# Side-chain swaps in a minibinder against a bacterial AMP-binding enzyme domain

The target is a bacterial AMP-binding enzyme C-terminal domain-containing protein.

Target sequence: MRVYSVDVEAVLARHPAIAEVAVIGVPDDRLGEAVAAIAVLRSGATFTAEELIAHCRASIGAFKVPRHVRFVDALPRTPVGKVQKAALRDAWKGT

Starting binder: SNYAVEVEVDPEDLKKGIVKFRLTSEDGLEIKGAAFKKEGKSYAMVEPVDKSEALTEKDLKLAFKIGKEAVKEYVEKFLNQ

The two are predicted to dock like this:
């Protein structure tokens, strides 16, 4: 399955509760790979993983909707600002 | 509220700078996560066990703090053995 991470990231980044987001592919026992959104919430925001998923469904096609949402205090980045998605994938296997 | 913290210590995870943890409040909120180190910084990635559960900023900040303290403690201890 091809992951359309840029489109999903753009949709989620516009949500008023989201400060930052990265979308990654993660292992899935049934499908081989599934889409996960890793989000930093804005200060004072409250909301659920289900609400994030519903936001994506309303804005983009069902096949681009993340199956998983997790929250982080910050996204790990290189000095030039690139999100280190491999670190997120490795930490995913621990949960 | 009071809460319980469970830390899962796995040598293979520790070699990668990763510690898994779970936080359970008396009110039934249950958060699972992994904390990890990357380039000298600590991070925590969490999710509620029940995806319909609303997480407040206070709940998240607590979970992040617990996770980051756990990865620092257990990874440092592992490397000093």

All structures and effects on binding come from computational prediction and scoring, not from measurement.

Trial 1. The binder takes two swaps, alanine 44 to isoleucine and methionine 45 to leucine. Ala44 hydrogen-bonds through its backbone to target Asp73, while Met45 lies against target Ile38, Arg70, Val72, Ala91 and Trp92. The pair is predicted to be strongly deleterious. No reliable complex emerges, perhaps because branched side chains fit this strand poorly.

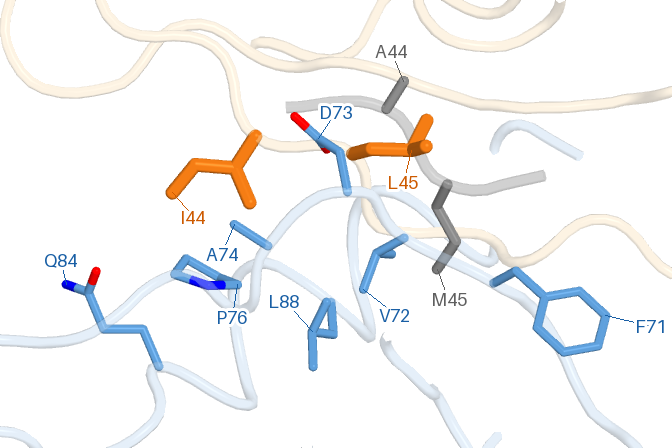
Alanine 44 to isoleucine and methionine 45 to leucine on the parent's pose, near target Phe71, Val72 and Asp73, with old side chains gray, new ones orange and target residues blue. Throughout, dashed lines are the polar contacts of just the one model drawn; the description keeps to bonds found in a majority of the models.

Trial 2. Lysine 38 to leucine accompanies leucine 60 to glutamine. Binder Lys38 rests on target Gln84 and Ala87, and Leu60 on target Leu41 and Phe71. By the score, the variant is far inferior to the parent, the best design so far. Its placement is uncertain, and either swap could be responsible.

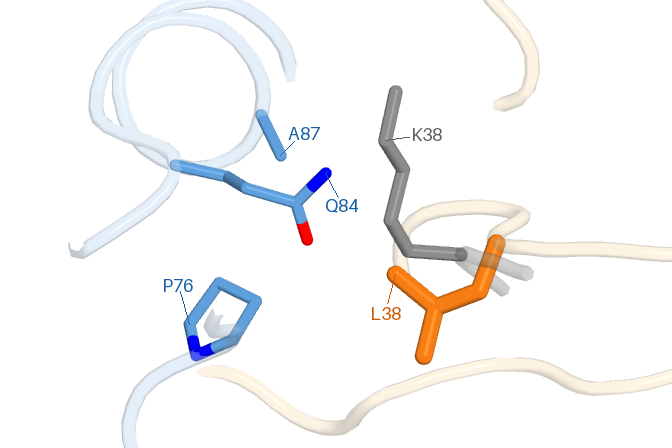
Lysine 38 to leucine on the parent's pose, near target Pro76, Gln84 and Ala87.

Trial 3. Alanine 44 to valine is tested alone, at the backbone bond to target Asp73. A strongly deleterious effect is predicted, again without a dependable pose. Since isoleucine also appears in a poor variant, there is probably little room here for branching.

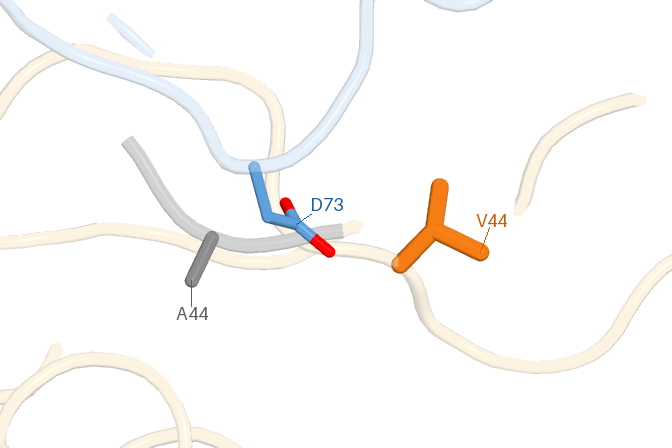
Alanine 44 to valine on the parent's pose, beside target Asp73.

Trial 4. The swaps are glutamate 57 to leucine and phenylalanine 64 to valine. Binder Glu57 hydrogen-bonds to target Ser43 and the Gly44 backbone, and Phe64 covers target Phe71, Val72 and Asp73. The result is far inferior by the score. The model cannot place it confidently; losing the broad aromatic contact is a plausible but untested cause.

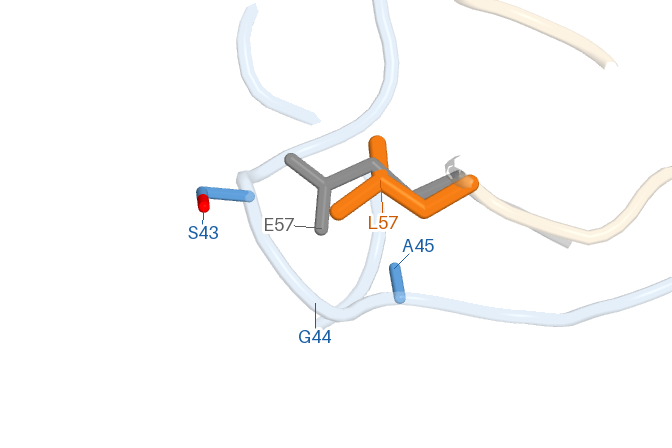
Glutamate 57 to leucine on the parent's pose, near target Ser43, Gly44 and Ala45.

Trial 5. Lysine 38 to histidine alters the binder's contact with target Gln84 and Ala87. The swap is predicted to be beneficial and enters the parent. His38 keeps both neighbors and adds target Pro76, suggesting that a flat ring fits this patch better than a flexible chain.

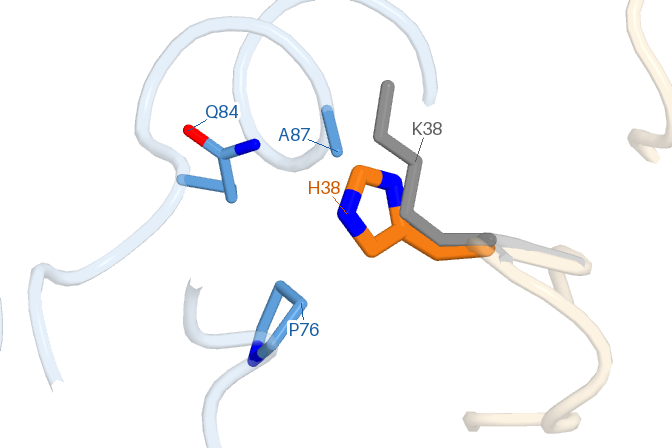
Lysine 38 to histidine, with target Pro76, Gln84 and Ala87.

Trial 6. Lysine 32 to isoleucine replaces a binder residue that only grazes target Thr95. The prediction is neutral, and the parent stands. Ile32 makes no lasting contact, so the position appears peripheral.

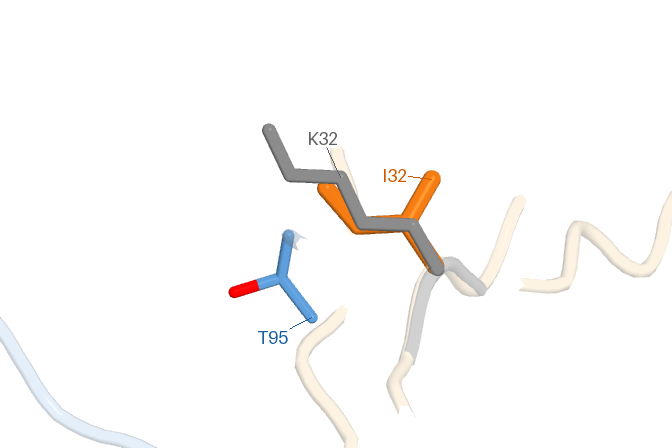
Lysine 32 to isoleucine, near target Thr95.

Trial 7. Tyrosine 43 to glutamine removes a binder ring lying on target Ala74 and Pro76. This variant is inferior by the score. Gln43 touches both and hydrogen-bonds to the backbone of target Ala74 and Leu75, while binder Leu60 loses target Leu41. The new bonds apparently do not replace the ring's packing.

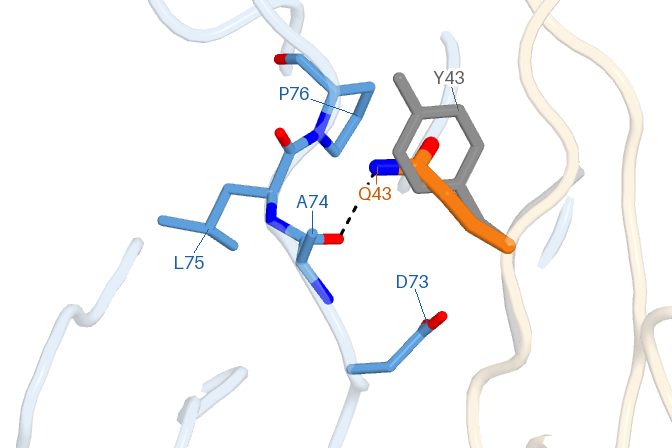
Tyrosine 43 to glutamine, with target Ala74, Leu75 and Pro76.

Trial 8. Lysine 20 to phenylalanine, valine 46 to isoleucine and alanine 70 to valine come together. Binder Lys20 touches target Gly94, Val46 pairs backbones with target Phe71, and Ala70 has no steady partner. The set is predicted to be beneficial, and all three are carried forward. Phe20 lies on target Ala91, Trp92 and Lys93, Ile46 keeps the pairing and packs against Phe71, and Val70 remains uninvolved. Binder Glu8 gains a salt bridge to target Lys93, although binder Phe36 and His38 leave target Pro76, and Leu60 loosens from Phe71. Added nonpolar burial may explain the gain, but no swap is isolated.

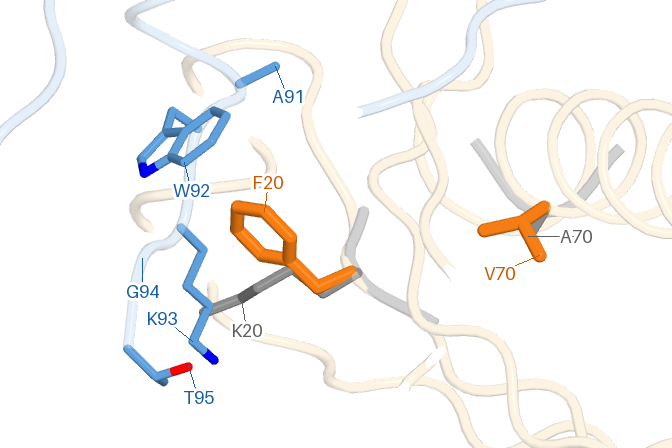
Lysine 20 to phenylalanine and alanine 70 to valine, with target Ala91, Trp92 and Lys93.

Trial 9. Methionine 45 to leucine joins leucine 60 to histidine and phenylalanine 64 to histidine. Binder Met45 fills the target patch around Ile38 and Val72, Leu60 skims target Leu41 and Phe71, and Phe64 covers target Phe71 to Asp73. The score rates the variant far inferior. No credible pose results; disturbed hydrophobic packing is a possible cause.

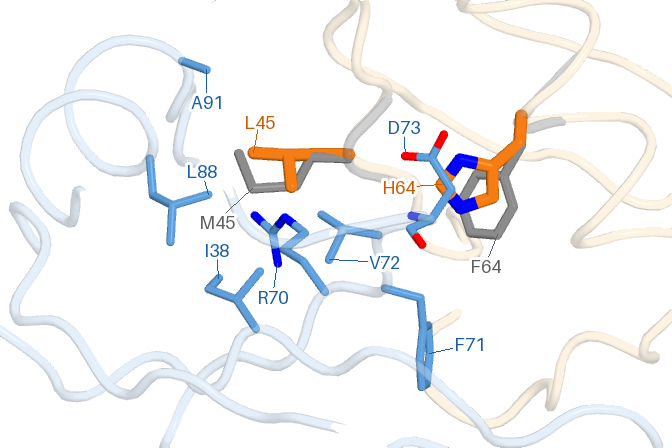
Methionine 45 to leucine and phenylalanine 64 to histidine on the parent's pose, near target Ile38, Phe71 and Val72.

Trial 10. Leucine 60 to arginine is paired with phenylalanine 64 to tyrosine. The binder's leucine lightly touches target Leu41 and Phe71, and its phenylalanine spans target Phe71 to Asp73. Superior by the score, this design becomes the parent. Arg60 rests on target Leu41 and hydrogen-bonds to the Ala45 backbone, while Tyr64 keeps the ring contacts and bonds to the target's Val72 backbone. Binder Phe36 and His38 regain target Pro76 and Phe36 adds Leu88, though binder Met45 loses target Trp92 and Leu55 loses Phe71. Both new residues combine packing with a polar anchor, so either may contribute.

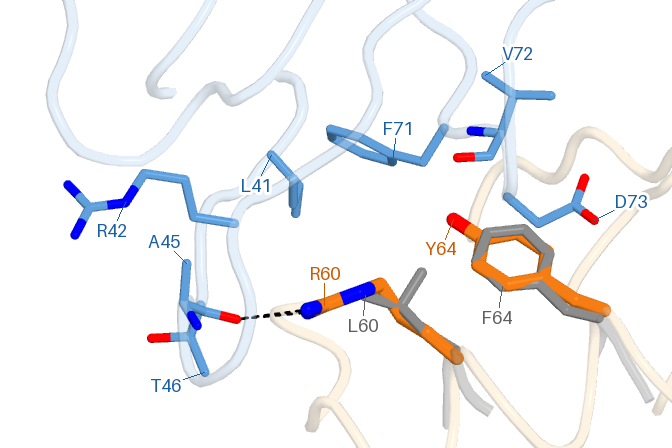
Leucine 60 to arginine and phenylalanine 64 to tyrosine, with target Leu41, Ala45 and Val72.

Trial 11. The swaps are methionine 45 to tyrosine, isoleucine 46 to valine and lysine 51 to proline. Binder Met45 sits by target Ile38 and Val72, Ile46 pairs with target Phe71, and Lys51 makes backbone bonds with target Ala49 and Glu50 and also bonds to the Arg67 backbone. The combination is predicted to be strongly deleterious. Its pose is unresolved. Tyrosine may be too bulky, and proline lacks a backbone hydrogen to donate; valine is less suspect, having served in earlier parents.

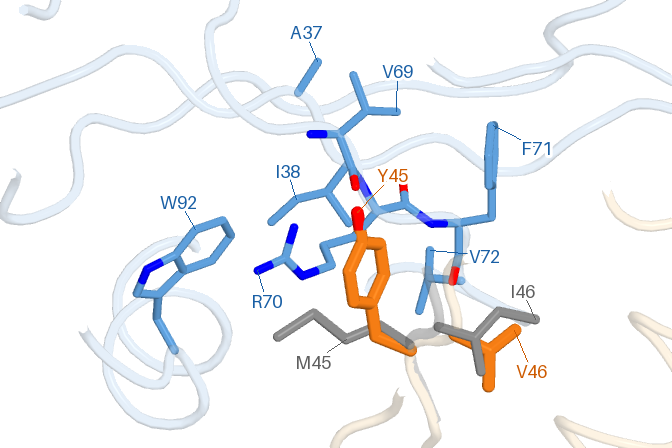
Methionine 45 to tyrosine and isoleucine 46 to valine on the parent's pose, near target Ile38, Phe71 and Val72.

Trial 12. Isoleucine 18 to tyrosine, phenylalanine 36 to valine and tyrosine 64 to tryptophan are combined. Binder Ile18 meets target Asp90 and Ala91, Phe36 meets target Pro76, Leu88 and Ala91, and Tyr64 covers target Phe71 to Asp73. The design is far inferior by the score. With three side chains resized and no trustworthy pose, the cause cannot be assigned.

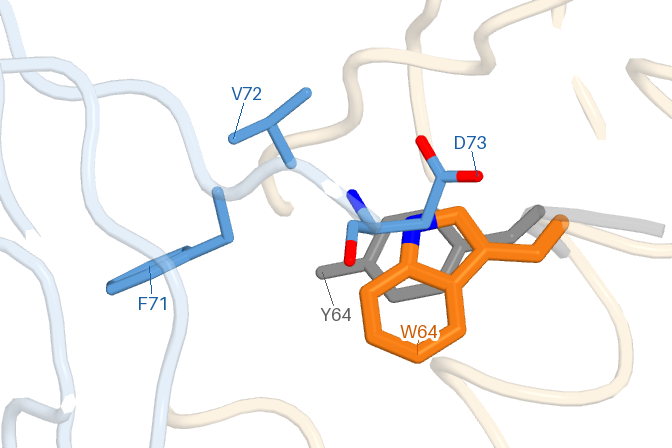
Tyrosine 64 to tryptophan on the parent's pose, near target Phe71, Val72 and Asp73.

Trial 13. Serine 52 to aspartate accompanies glutamate 57 to tryptophan. Binder Ser52 brushes target Thr48 and Glu50, while Glu57 hydrogen-bonds to target Ser43 and Gly44. The predicted effect is neutral, so neither is kept. Asp52 brings a like charge near target Glu50, and Trp57 lies on the Ser43–Gly44 loop without those bonds, which suggests that packing can replace them.

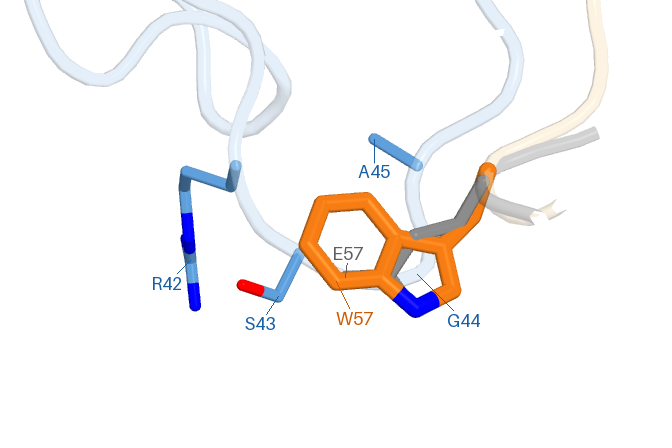
Glutamate 57 to tryptophan, with target Ser43 and Gly44.

Trial 14. Glutamate 53 to serine comes with glutamate 57 to glutamine. Binder Glu53 hardly reaches target Thr48, and Glu57 bonds to target Ser43 and Gly44. The score leaves this variant about level with the parent, which stays. Ser53 remains marginal and Gln57 preserves both bonds, so the charges seem dispensable.

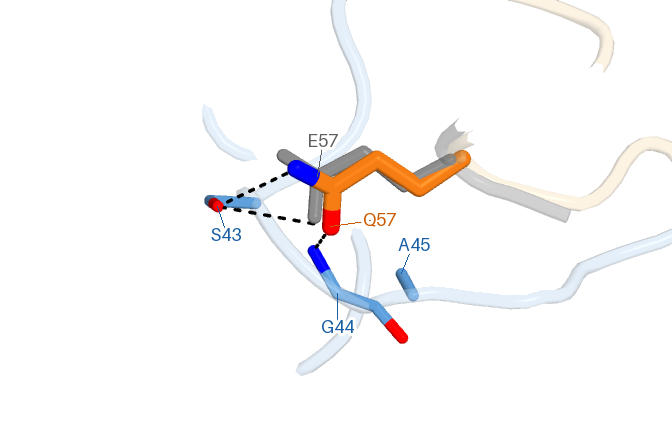
Glutamate 57 to glutamine, with target Ser43 and Gly44.

Trial 15. Glutamate 47 to glutamine alters the binder's salt bridge with target Arg70. The swap is predicted to be neutral and is not retained. Gln47 still lies against that arginine and hydrogen-bonds to it, which apparently suffices.

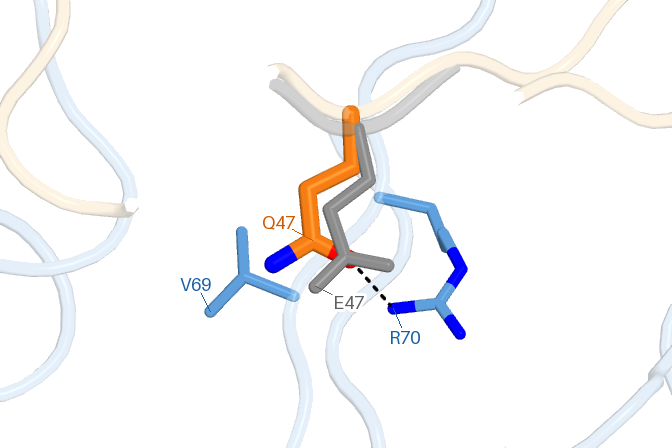
Glutamate 47 to glutamine, with target Val69 and Arg70.

Trial 16. Glutamate 8 to alanine shortens the binder residue that forms a salt bridge with target Lys93. A deleterious effect is predicted. Ala8 has no stable contact, and binder Phe36, His38 and Lys51 lose contacts with target Leu88, Gln84 and Ala49, respectively. The bridge may help hold the whole binder in position.

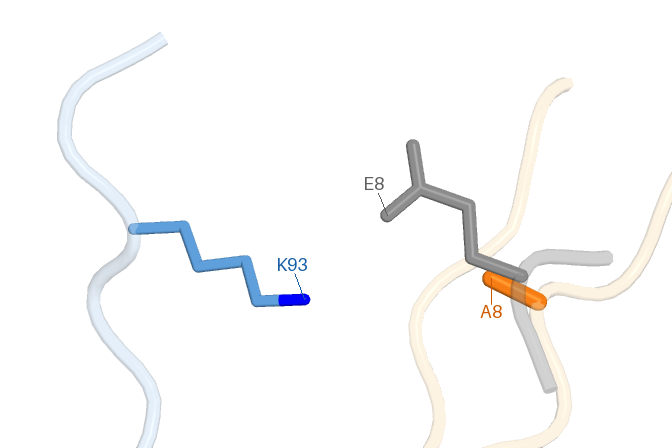
Glutamate 8 to alanine, near target Lys93.

The best design is that of trial 10, which carries the swaps from trials 5, 8 and 10. It is far superior to the start by the score, and its interface is predicted with confidence.

Final binder: SNYAVEVEVDPEDLKKGIVFFRLTSEDGLEIKGAAFKHEGKSYAMIEPVDKSEALTEKDRKLAYKIGKEVVKEYVEKFLNQ

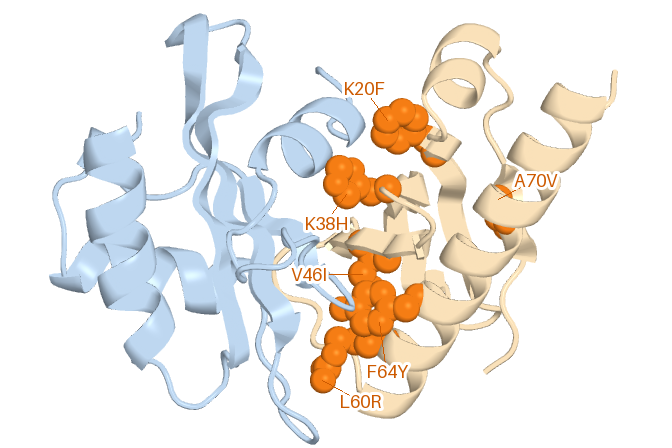
The final complex, with the target pale blue, the binder pale orange and side chains that differ from the start as orange spheres.

The predictions favor a binder strand paired with target Phe71 and Asp73, carrying a small residue at 44, flexible methionine at 45 and isoleucine or valine at 46. Around it, they favor rings: binder Tyr43 and His38 at target Pro76, Phe20 and Phe36 near target Ala91, and Tyr64 over target Val72. Binder Arg60 reaches the target backbone, and an acid at 8 pairs with target Lys93. The case for positions 20, 36, 45, 46, 60 and 64 rests on combined swaps. Binder positions 32, 47 and 57 appear tolerant. The clearest things to avoid are branching at 44 and losing the ring at 43 or the acid at 8; replacing Met45 or placing proline at 51 is also suspect.